User: What surface of the target does this binder cover?

Reply: The target is a phenol degradation meta-pathway protein from Pseudomonadota. The binder, a helical 66-residue minibinder, lies across a largely hydrophobic face of its strands and reaches the adjoining loops. All structures and outcomes here come from prediction, not measurement.

User: The target sequence is MIISQSMDRVWRPIAAAATILAGLAASPALATENGGPTTPFGVFEFGAGILPPPTPYGTVGLRTNFYSASSVKDGAGNTRTSDFGMHVLSIAGAYVKMTDLELLGANVGFGGVLPFLDMGGHLTVPTPGGPLTLKSQTFKLGDIQVYPLMLQWKAKSLFVNAYAQVQAPTGSYDVKRLFNPGSNHWSFAPVVAATYITDSGFEVSSNFELDINTTNHKTDYRSGMEFKHEFAAGQHFGPVVAGLGGYWYQQVSDDHGPGSGDGRRARVFGLGPAVNYFEPGMPLIALHAYKEFGARNRAQGYATALRIGYSF

The starting binder is SSYYEAYYKGEVDEETLIKILAIFLGFFLDLIEAYESSDDDGVISDEEFAKIAADMLKKLIDLEKQ

Predicted complex (target, then binder):
């Protein structure tokens, strides 16, 4: 009886540590650190090149993203044979203040995002007593992003913005936890986005982000650079634009640290329907649902998003 | 479309704006190449980053002055 209780208490912390270690050691074929992106993506669709207007008080936004995956792909794109599942629900508040101040021919602004993440999943690992399924659920603060300088240019049919993105290690992190909302390192990203709308109302939008990561000092792991391209193409009819959206996520430099060194890099594509509603004086509402494919060294699943923005 | 027309009043000609976009995308490619073509454990030094960033900024400044 007492031995059973002692084993259960010791086994739970050991199992959590083994999951983290098994994730690093049993999944050296995953990239970046812990097999996930260091910053969010699947956030944009139509209107990516157009930051909110320079209204007196700025723009508040709500971003809700849901990601679910039941498979993990290796470096060759083959499904790894393990019982695996994960989900991430991100609920984020955003604020952007664009101004009439000009720099380099652009309107200047700033902003930030405060995310809360509901993360959970399971992983089955082998043990001497047989397969053990580890399960974890966390709903906590994620890493805050700040945009200290945002620039918006406008032409007749083309809109371009660029900004500096800084993601601070403010999120909940515990090295022993299976899923962490916080990354425990900094990420810096230049971002550039464009929206082109023809006279007949056909739109192409793109957002490009390049993440540069610092070391997670709890693990001595530094994730490589991550390239993200989010896009949409579709047709305007009144206040609605609808069509096809997607993304390309590509790690573009190697990871460094424990369990790295084989040159593995993460990749995934996503594709699916996207729709935005915008009418002057009304909130922006944006929706998309993408199915992932072509994943390497990471999970492959599906992503949905809802964004609401209101300028005042 | 009506959806964006009321937002921003300033304007740049489209040829110039395409060049601005190209400068930023070129900056991305320069960063990627620097990481891949060096180096000491795939790290860009602060000096190397600053040189690439300064070159991008100079291109933007030169374009505005035209």
């Amino acid at each position: 009886m007492i031995i059973s209780q002692s084993m259960d208490r010791v086994w739970r912390p050991i199992a959590a540590a083994a999951t983290i270690l098994a994730g690093l050691a049993a999944s050296p074929a995953l990239a970046t650190e812990n097999g996930g992106p260091t910053t969010p993506f699947g956030v944009f669709e139509f209107g990516a090149g157009i930051l909110p207007p320079p209204t007196p008080y700025g723009t508040v936004g709500l971003r809700t993203n849901f990601y679910s995956a039941s498979s993990v792909k290796d470096g060759a794109g083959n499904t790894r044979t393990s019982d695996f599942g994960m989900h991430v629900l991100s609920i984020a508040g955003a604020y952007v203040k664009m101004t009439d101040l000009e720099l380099l021919g652009a309107n200047v602004g700033f902003g930030g995002v405060l995310p809360f993440l509901d993360m959970g999943g399971h992983l089955t690992v082998p043990t001497p007593g047989g397969p053990l399924t580890l399960k974890s659920q966390t709903f906590k603060l994620g890493d805050i992003q700040v945009y200290p300088l945002m620039l918006q240019w406008k032409a007749k049919s083309l809109f371009v913005n660029a900004y500096a993105q800084v993601q601070a290690p403010t999120g909940s992190y515990d090295v022993k936890r299976l899923f962490n909302p916080g990354s425990n390192h900094w990420s810096f990203a230049p971002v550039v986005a464009a929206t082109y709308i023809t006279d007949s109302g056909f739109e192409v939008s793109s957002n490009f982000e390049l993440d540069i990561n610092t070391t997670n000092h709890k693990t001595d792991y530094r994730s490589g650079m991550e390239f993200k391209h989010e896009f949409a193409a579709g047709q305007h009819f009144g206040p609605v634009v609808a069509g096809l959206g997607g993304y390309w996520y590509q790690q573009v430099s190697d990871d460094h640290g424990p369990g790295s060194g084989d040159g593995r890099r993460a990749r995934v594509f996503g594709l699916g329907p996207a729709v935005n509603y915008f009418e002057p004086g009304m909130p922006l509402i944006a929706l998309h649902a993408y199915k992932e494919f072509g994943a390497r060294n990471r999970a492959q699943g599906y992503a949905t998003a809802l964004r609401i923005g209101y300028s005042f | 479309s009506s959806y964006y027309e009321a937002y921003y009043k300033g304007e740049v000609d489209e040829e110039t704006l395409i060049k601005i976009l190209a400068i930023f995308l070129g900056f991305f490619l320069d960063l990627i190449e620097a990481y891949e073509s060096s180096d000491d454990d795939g790290v860009i030094s602060d000096e190397e980053f600053a040189k690439i960033a300064a070159d991008m900024l100079k291109k933007l400044i030169d374009l505005e002055k035209q």

Is p.Tyr3Ser, in the binder's first helix, beneficial for engaging the target?

Reply: No, it is predicted to be inconsequential. Tyrosine rests on target Phe278, and serine touches both Phe278 and Pro280, so the ring seems dispensable. The starting design remains the reference, the best design so far, on which each round builds.

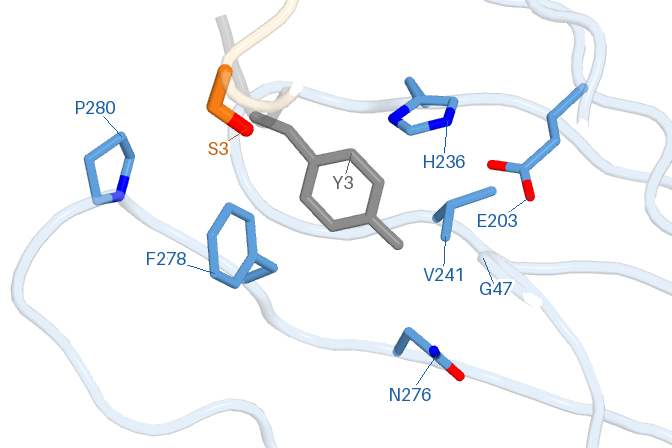
The p.Tyr3Ser swap near target Phe278 and Pro280, with the old side chain gray, the new one orange and target residues blue. Here and below, any dashes link polar atoms that lie close in one sampled model; a bond that most other predictions lack is treated as absent in the text.

User: Does p.Phe28Met make a better or a worse binder?

Reply: A better one, as modelled, and it becomes the reference. In the second helix, methionine keeps the ring's contacts with target Pro190, Val191, Phe208, Glu209 and Leu210, giving up Phe227. Binder Glu5 also gains a backbone hydrogen bond to target Lys154. A flexible hydrophobic chain may fit these strands more comfortably than a rigid ring.

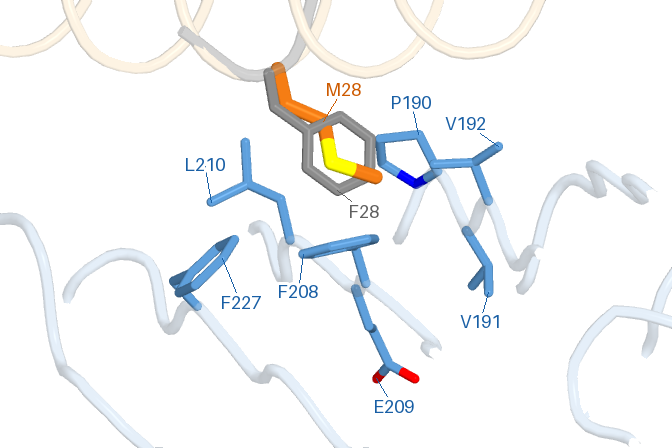
The p.Phe28Met swap beside target Pro190, Phe208 and Leu210.

User: Claim: p.Leu17Trp binds better than the reference. Agree or disagree?

Reply: Disagree; it is predicted to bind far worse. This second-helix leucine nestles among target Trp153, Lys154, Ala155, Leu158, Phe159 and Val160. Tryptophan is probably too bulky, though the variant cannot be placed reliably, so its contacts are unknown.

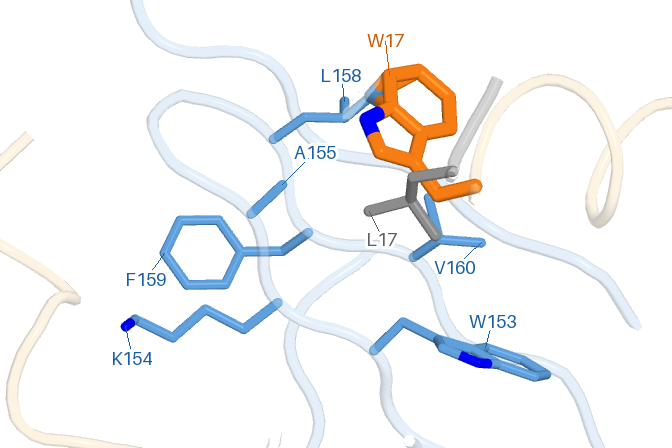
The p.Leu17Trp swap with target Trp153, Leu158 and Val160.

User: Does p.Glu5Met weaken or strengthen the association?

Reply: It does neither in the prediction, so the reference stands. Methionine preserves this first-helix position's backbone hydrogen bond to target Lys154 and adds packing against Lys154, Ala155, Lys156 and Phe159. Extra contact does not necessarily improve a design.

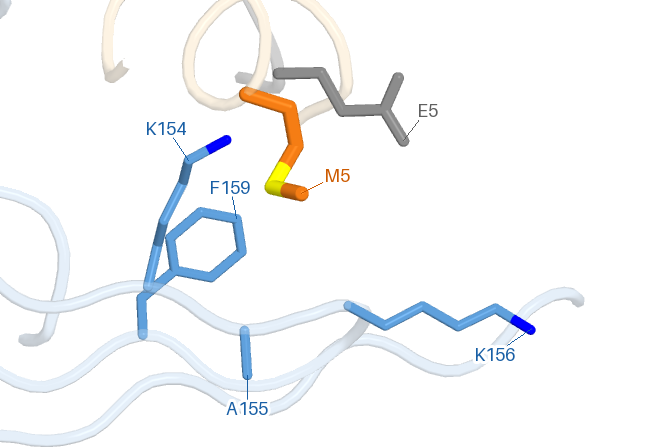
The p.Glu5Met swap near target Lys154, Lys156 and Phe159.

User: What does p.Tyr35Leu do to the binder's grip?

Reply: It weakens the predicted grip. This second-helix tyrosine lies against target Met225, while leucine touches Met225 and Ser253. Binder Leu17 loses target Phe159, but the contacts do not clearly explain the decline.

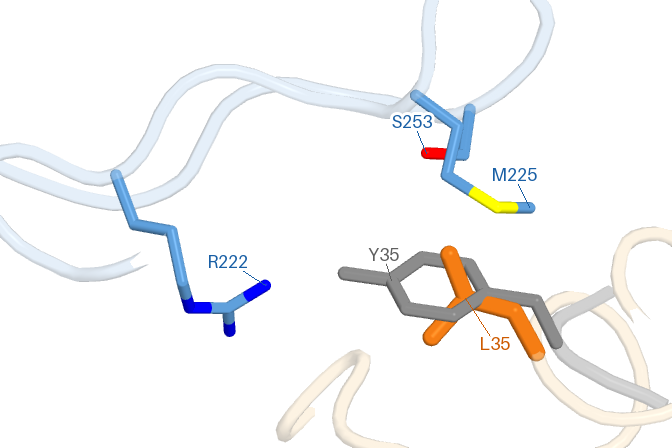
The p.Tyr35Leu swap beside target Arg222, Met225 and Ser253.

User: Can p.Ile20Pro be regarded as beneficial?

Reply: No, it is computed to be severely detrimental. Both residues touch target Trp153, but proline lacks a backbone amide hydrogen and probably distorts the second helix. Despite some new contacts elsewhere, binder Glu5 and Tyr8 lose backbone hydrogen bonds to target Lys154, and binder Glu11 loses its bond to the backbone of target Lys156.

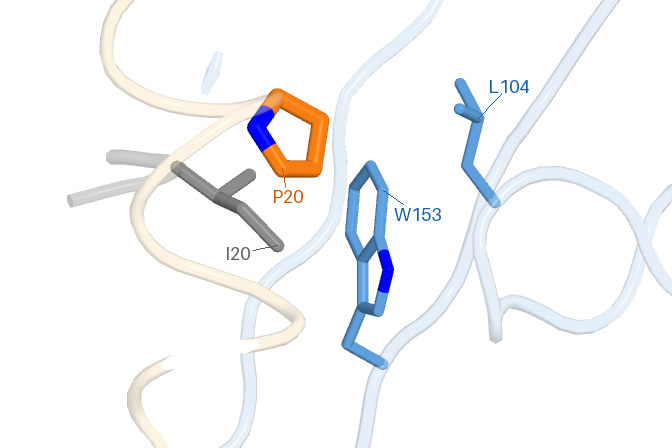
The p.Ile20Pro swap near target Leu104 and Trp153.

User: Is the binder better or worse with p.Phe24Tyr + p.Leu60His?

Reply: Neither; its predicted binding stays comparable, and neither swap is kept. In the second helix, tyrosine meets target Trp153, Ala162 and Val192 just as phenylalanine does. In the third, histidine retains leucine's contact with target Leu104 and adds Trp153. The largely preserved packing may explain the tolerance.

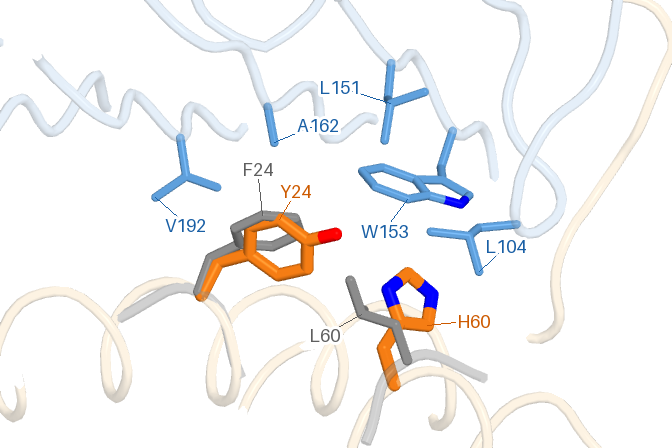
The p.Phe24Tyr + p.Leu60His swaps with target Leu104, Trp153, Ala162 and Val192.

User: Claim: p.Ile20Leu + p.Leu25Tyr improves on the reference. Agree or disagree?

Reply: Disagree; it is expected to bind worse. Binder position 20 still touches target Trp153, while position 25, further along the helix, keeps target Phe208 but trades Val192 for Phe227. Backbone hydrogen bonds from binder Glu5 and Tyr8 to target Lys154 disappear. Tyrosine may be too large here, but this round cannot separate the swaps.

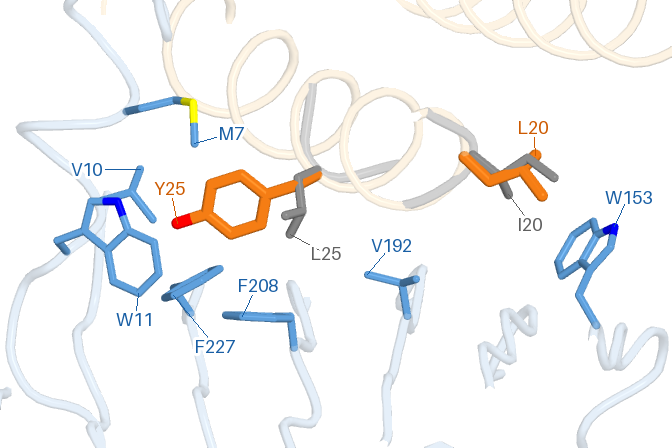
The p.Ile20Leu + p.Leu25Tyr swaps with target Trp153, Val192, Phe208 and Phe227.

User: Is the association weaker or stronger with p.Met28Lys?

Reply: Far weaker, by prediction. Lysine still touches target Pro190, Val191 and Leu210 and hydrogen-bonds to the backbone of Phe208, but loses methionine's packing with Phe208 and Glu209. Burying a charge in this greasy patch probably costs more than the bond repays.

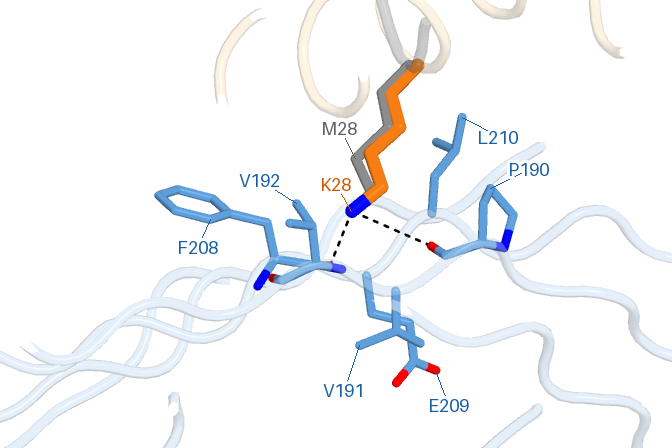
The p.Met28Lys swap beside target Pro190, Phe208 and Leu210.

User: Does p.Gly10Asn + p.Tyr35Glu loosen or tighten the grip?

Reply: It tightens the modelled grip, and this variant becomes the reference. In the binder's first loop, glycine only grazes target Lys154, whereas asparagine hydrogen-bonds to target Glu102. Binder Glu35 stays against target Met225 and adds a salt bridge with Arg222 and a hydrogen bond to Ser253. Binder Glu11 also gains a salt bridge with target Lys154.

Polar partners seem to suit these loops, which could explain why leucine at binder position 35 brings no benefit. Still, neither swap can be credited alone.

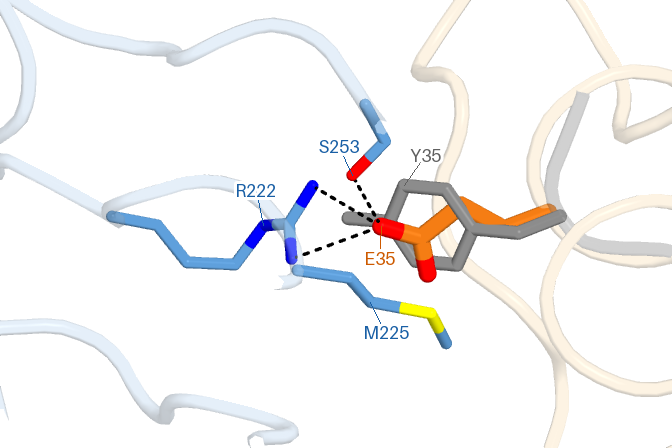
The p.Tyr35Glu swap beside target Arg222, Met225 and Ser253.

User: Does p.Phe24Tyr + p.Phe49Leu benefit engagement?

Reply: No, it is predicted to be detrimental. Binder Tyr24 keeps target Ala162 and Val192 but this time loses Trp153. Third-helix Phe49 only brushes target Ile212, and leucine there makes no lasting contact. Binder Leu21 and Val43 also lose target Ala194 and Arg222, respectively. Since Tyr24 is tolerated in the earlier pair, Phe49 may support the binder's fold, but the reference differs too, so the cause is uncertain.

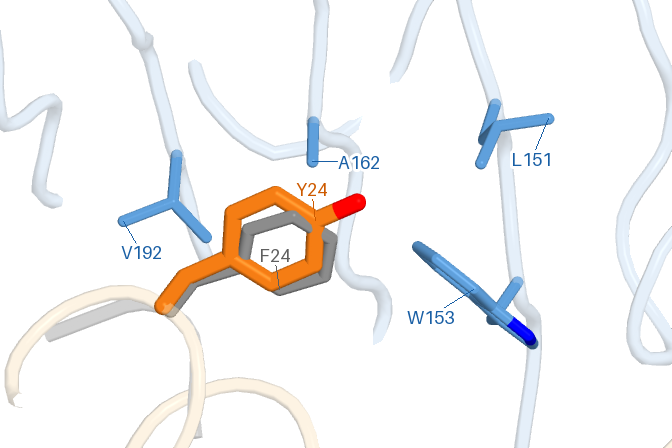
The p.Phe24Tyr swap with target Trp153, Ala162 and Val192.

User: Does p.Leu17Val give a better or a worse binder?

Reply: Neither; computed binding is comparable, and leucine stays. Valine holds target Ala155, Leu158 and Val160 while letting go of Trp153, Lys154 and Phe159. This site apparently accepts a smaller hydrophobic residue much more readily than bulky tryptophan.

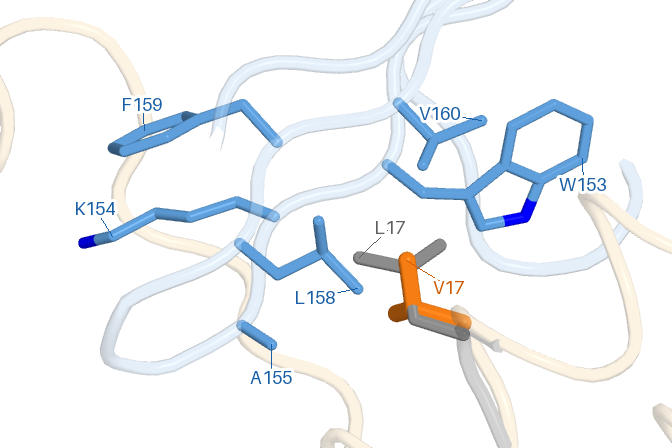
The p.Leu17Val swap among target Ala155, Leu158 and Val160.

User: Claim: p.Val12Leu is a better binder than the reference. Agree or disagree?

Reply: Disagree; it is predicted to be about equal, so valine stays. Leucine adds contact with target Trp153, and both residues form the same backbone-to-backbone hydrogen bond with target Lys154. This loop position may contribute mainly through its backbone.

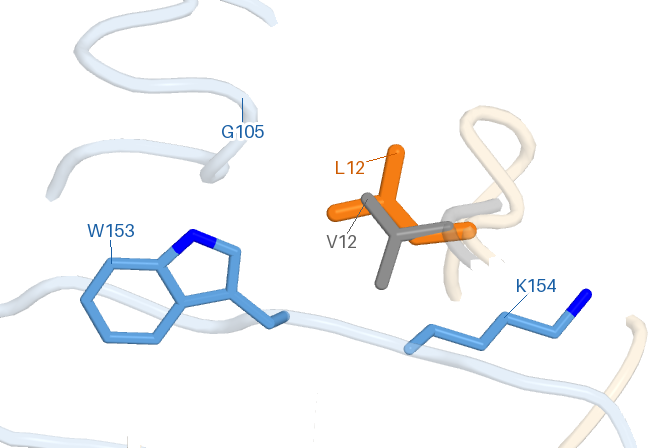
The p.Val12Leu swap near target Trp153 and Lys154.

User: Does p.Leu21Phe + p.Glu64Met weaken or strengthen the association?

Reply: Neither, as modelled, and the reference is unchanged. In the second helix, phenylalanine keeps leucine's contacts with target Val192 and Ala194 and adds Val160 and Phe208. In the third, methionine leans on target Leu104 as glutamate does. There seems to be room for the ring, but the pair brings no evident gain.

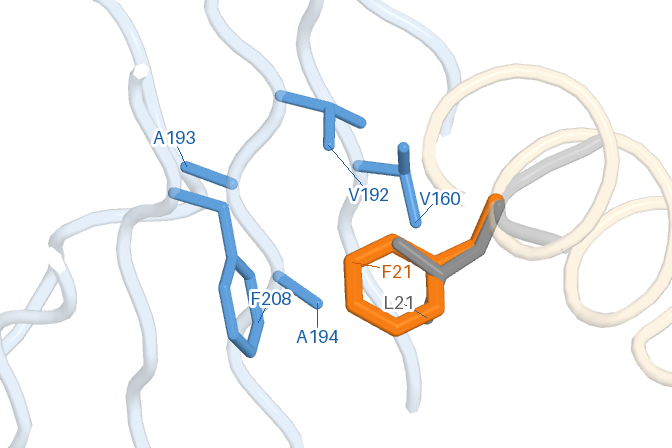
The p.Leu21Phe swap among target Val160, Val192, Ala194 and Phe208.

User: Which design is best overall?

Reply: The one carrying p.Gly10Asn + p.Phe28Met + p.Tyr35Glu. It is predicted to bind better than the starting design, and its interface is modelled with confidence.

Its sequence is SSYYEAYYKNEVDEETLIKILAIFLGFMLDLIEAEESSDDDGVISDEEFAKIAADMLKKLIDLEKQ

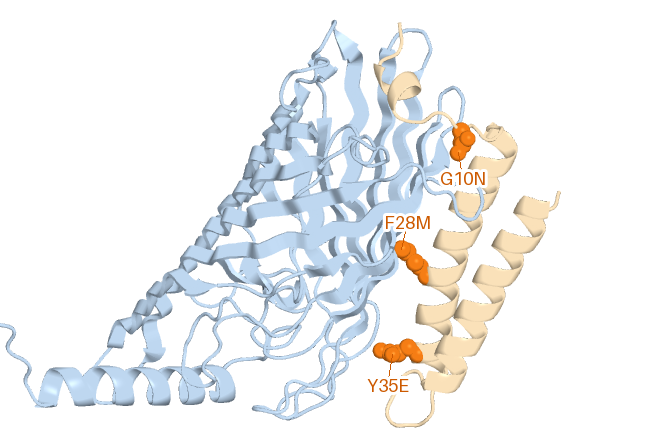
The whole final complex, with the target pale blue, the binder pale orange and the side chains changed by p.Gly10Asn + p.Phe28Met + p.Tyr35Glu as orange spheres.

User: What does this target want from a binder?

Reply: The predictions favor an unbroken hydrophobic helix across the target's strands, with binder Leu17, Ile20, Leu21, Phe24, Leu25 and Met28 covering the face around target Trp153, Val192 and Phe208. Binder position 17 suits a modest aliphatic side chain, and position 28 does best with flexible, uncharged methionine. Binder Tyr8 and Val12 add hydrogen bonds to the target's backbone.

At the edges, they favor polar partners: binder Asn10 and Glu35, assessed only together, face target Glu102 and Arg222, while binder Glu11 and Glu36 pair with target Lys154 and Arg265.

On the binder, they disfavor tryptophan at 17, proline at 20 and lysine at 28 most strongly, followed by leucine at 35 and the pairs p.Ile20Leu + p.Leu25Tyr and p.Phe24Tyr + p.Phe49Leu. Simply adding hydrophobic contact, as at 5 or 12, brings no predicted gain.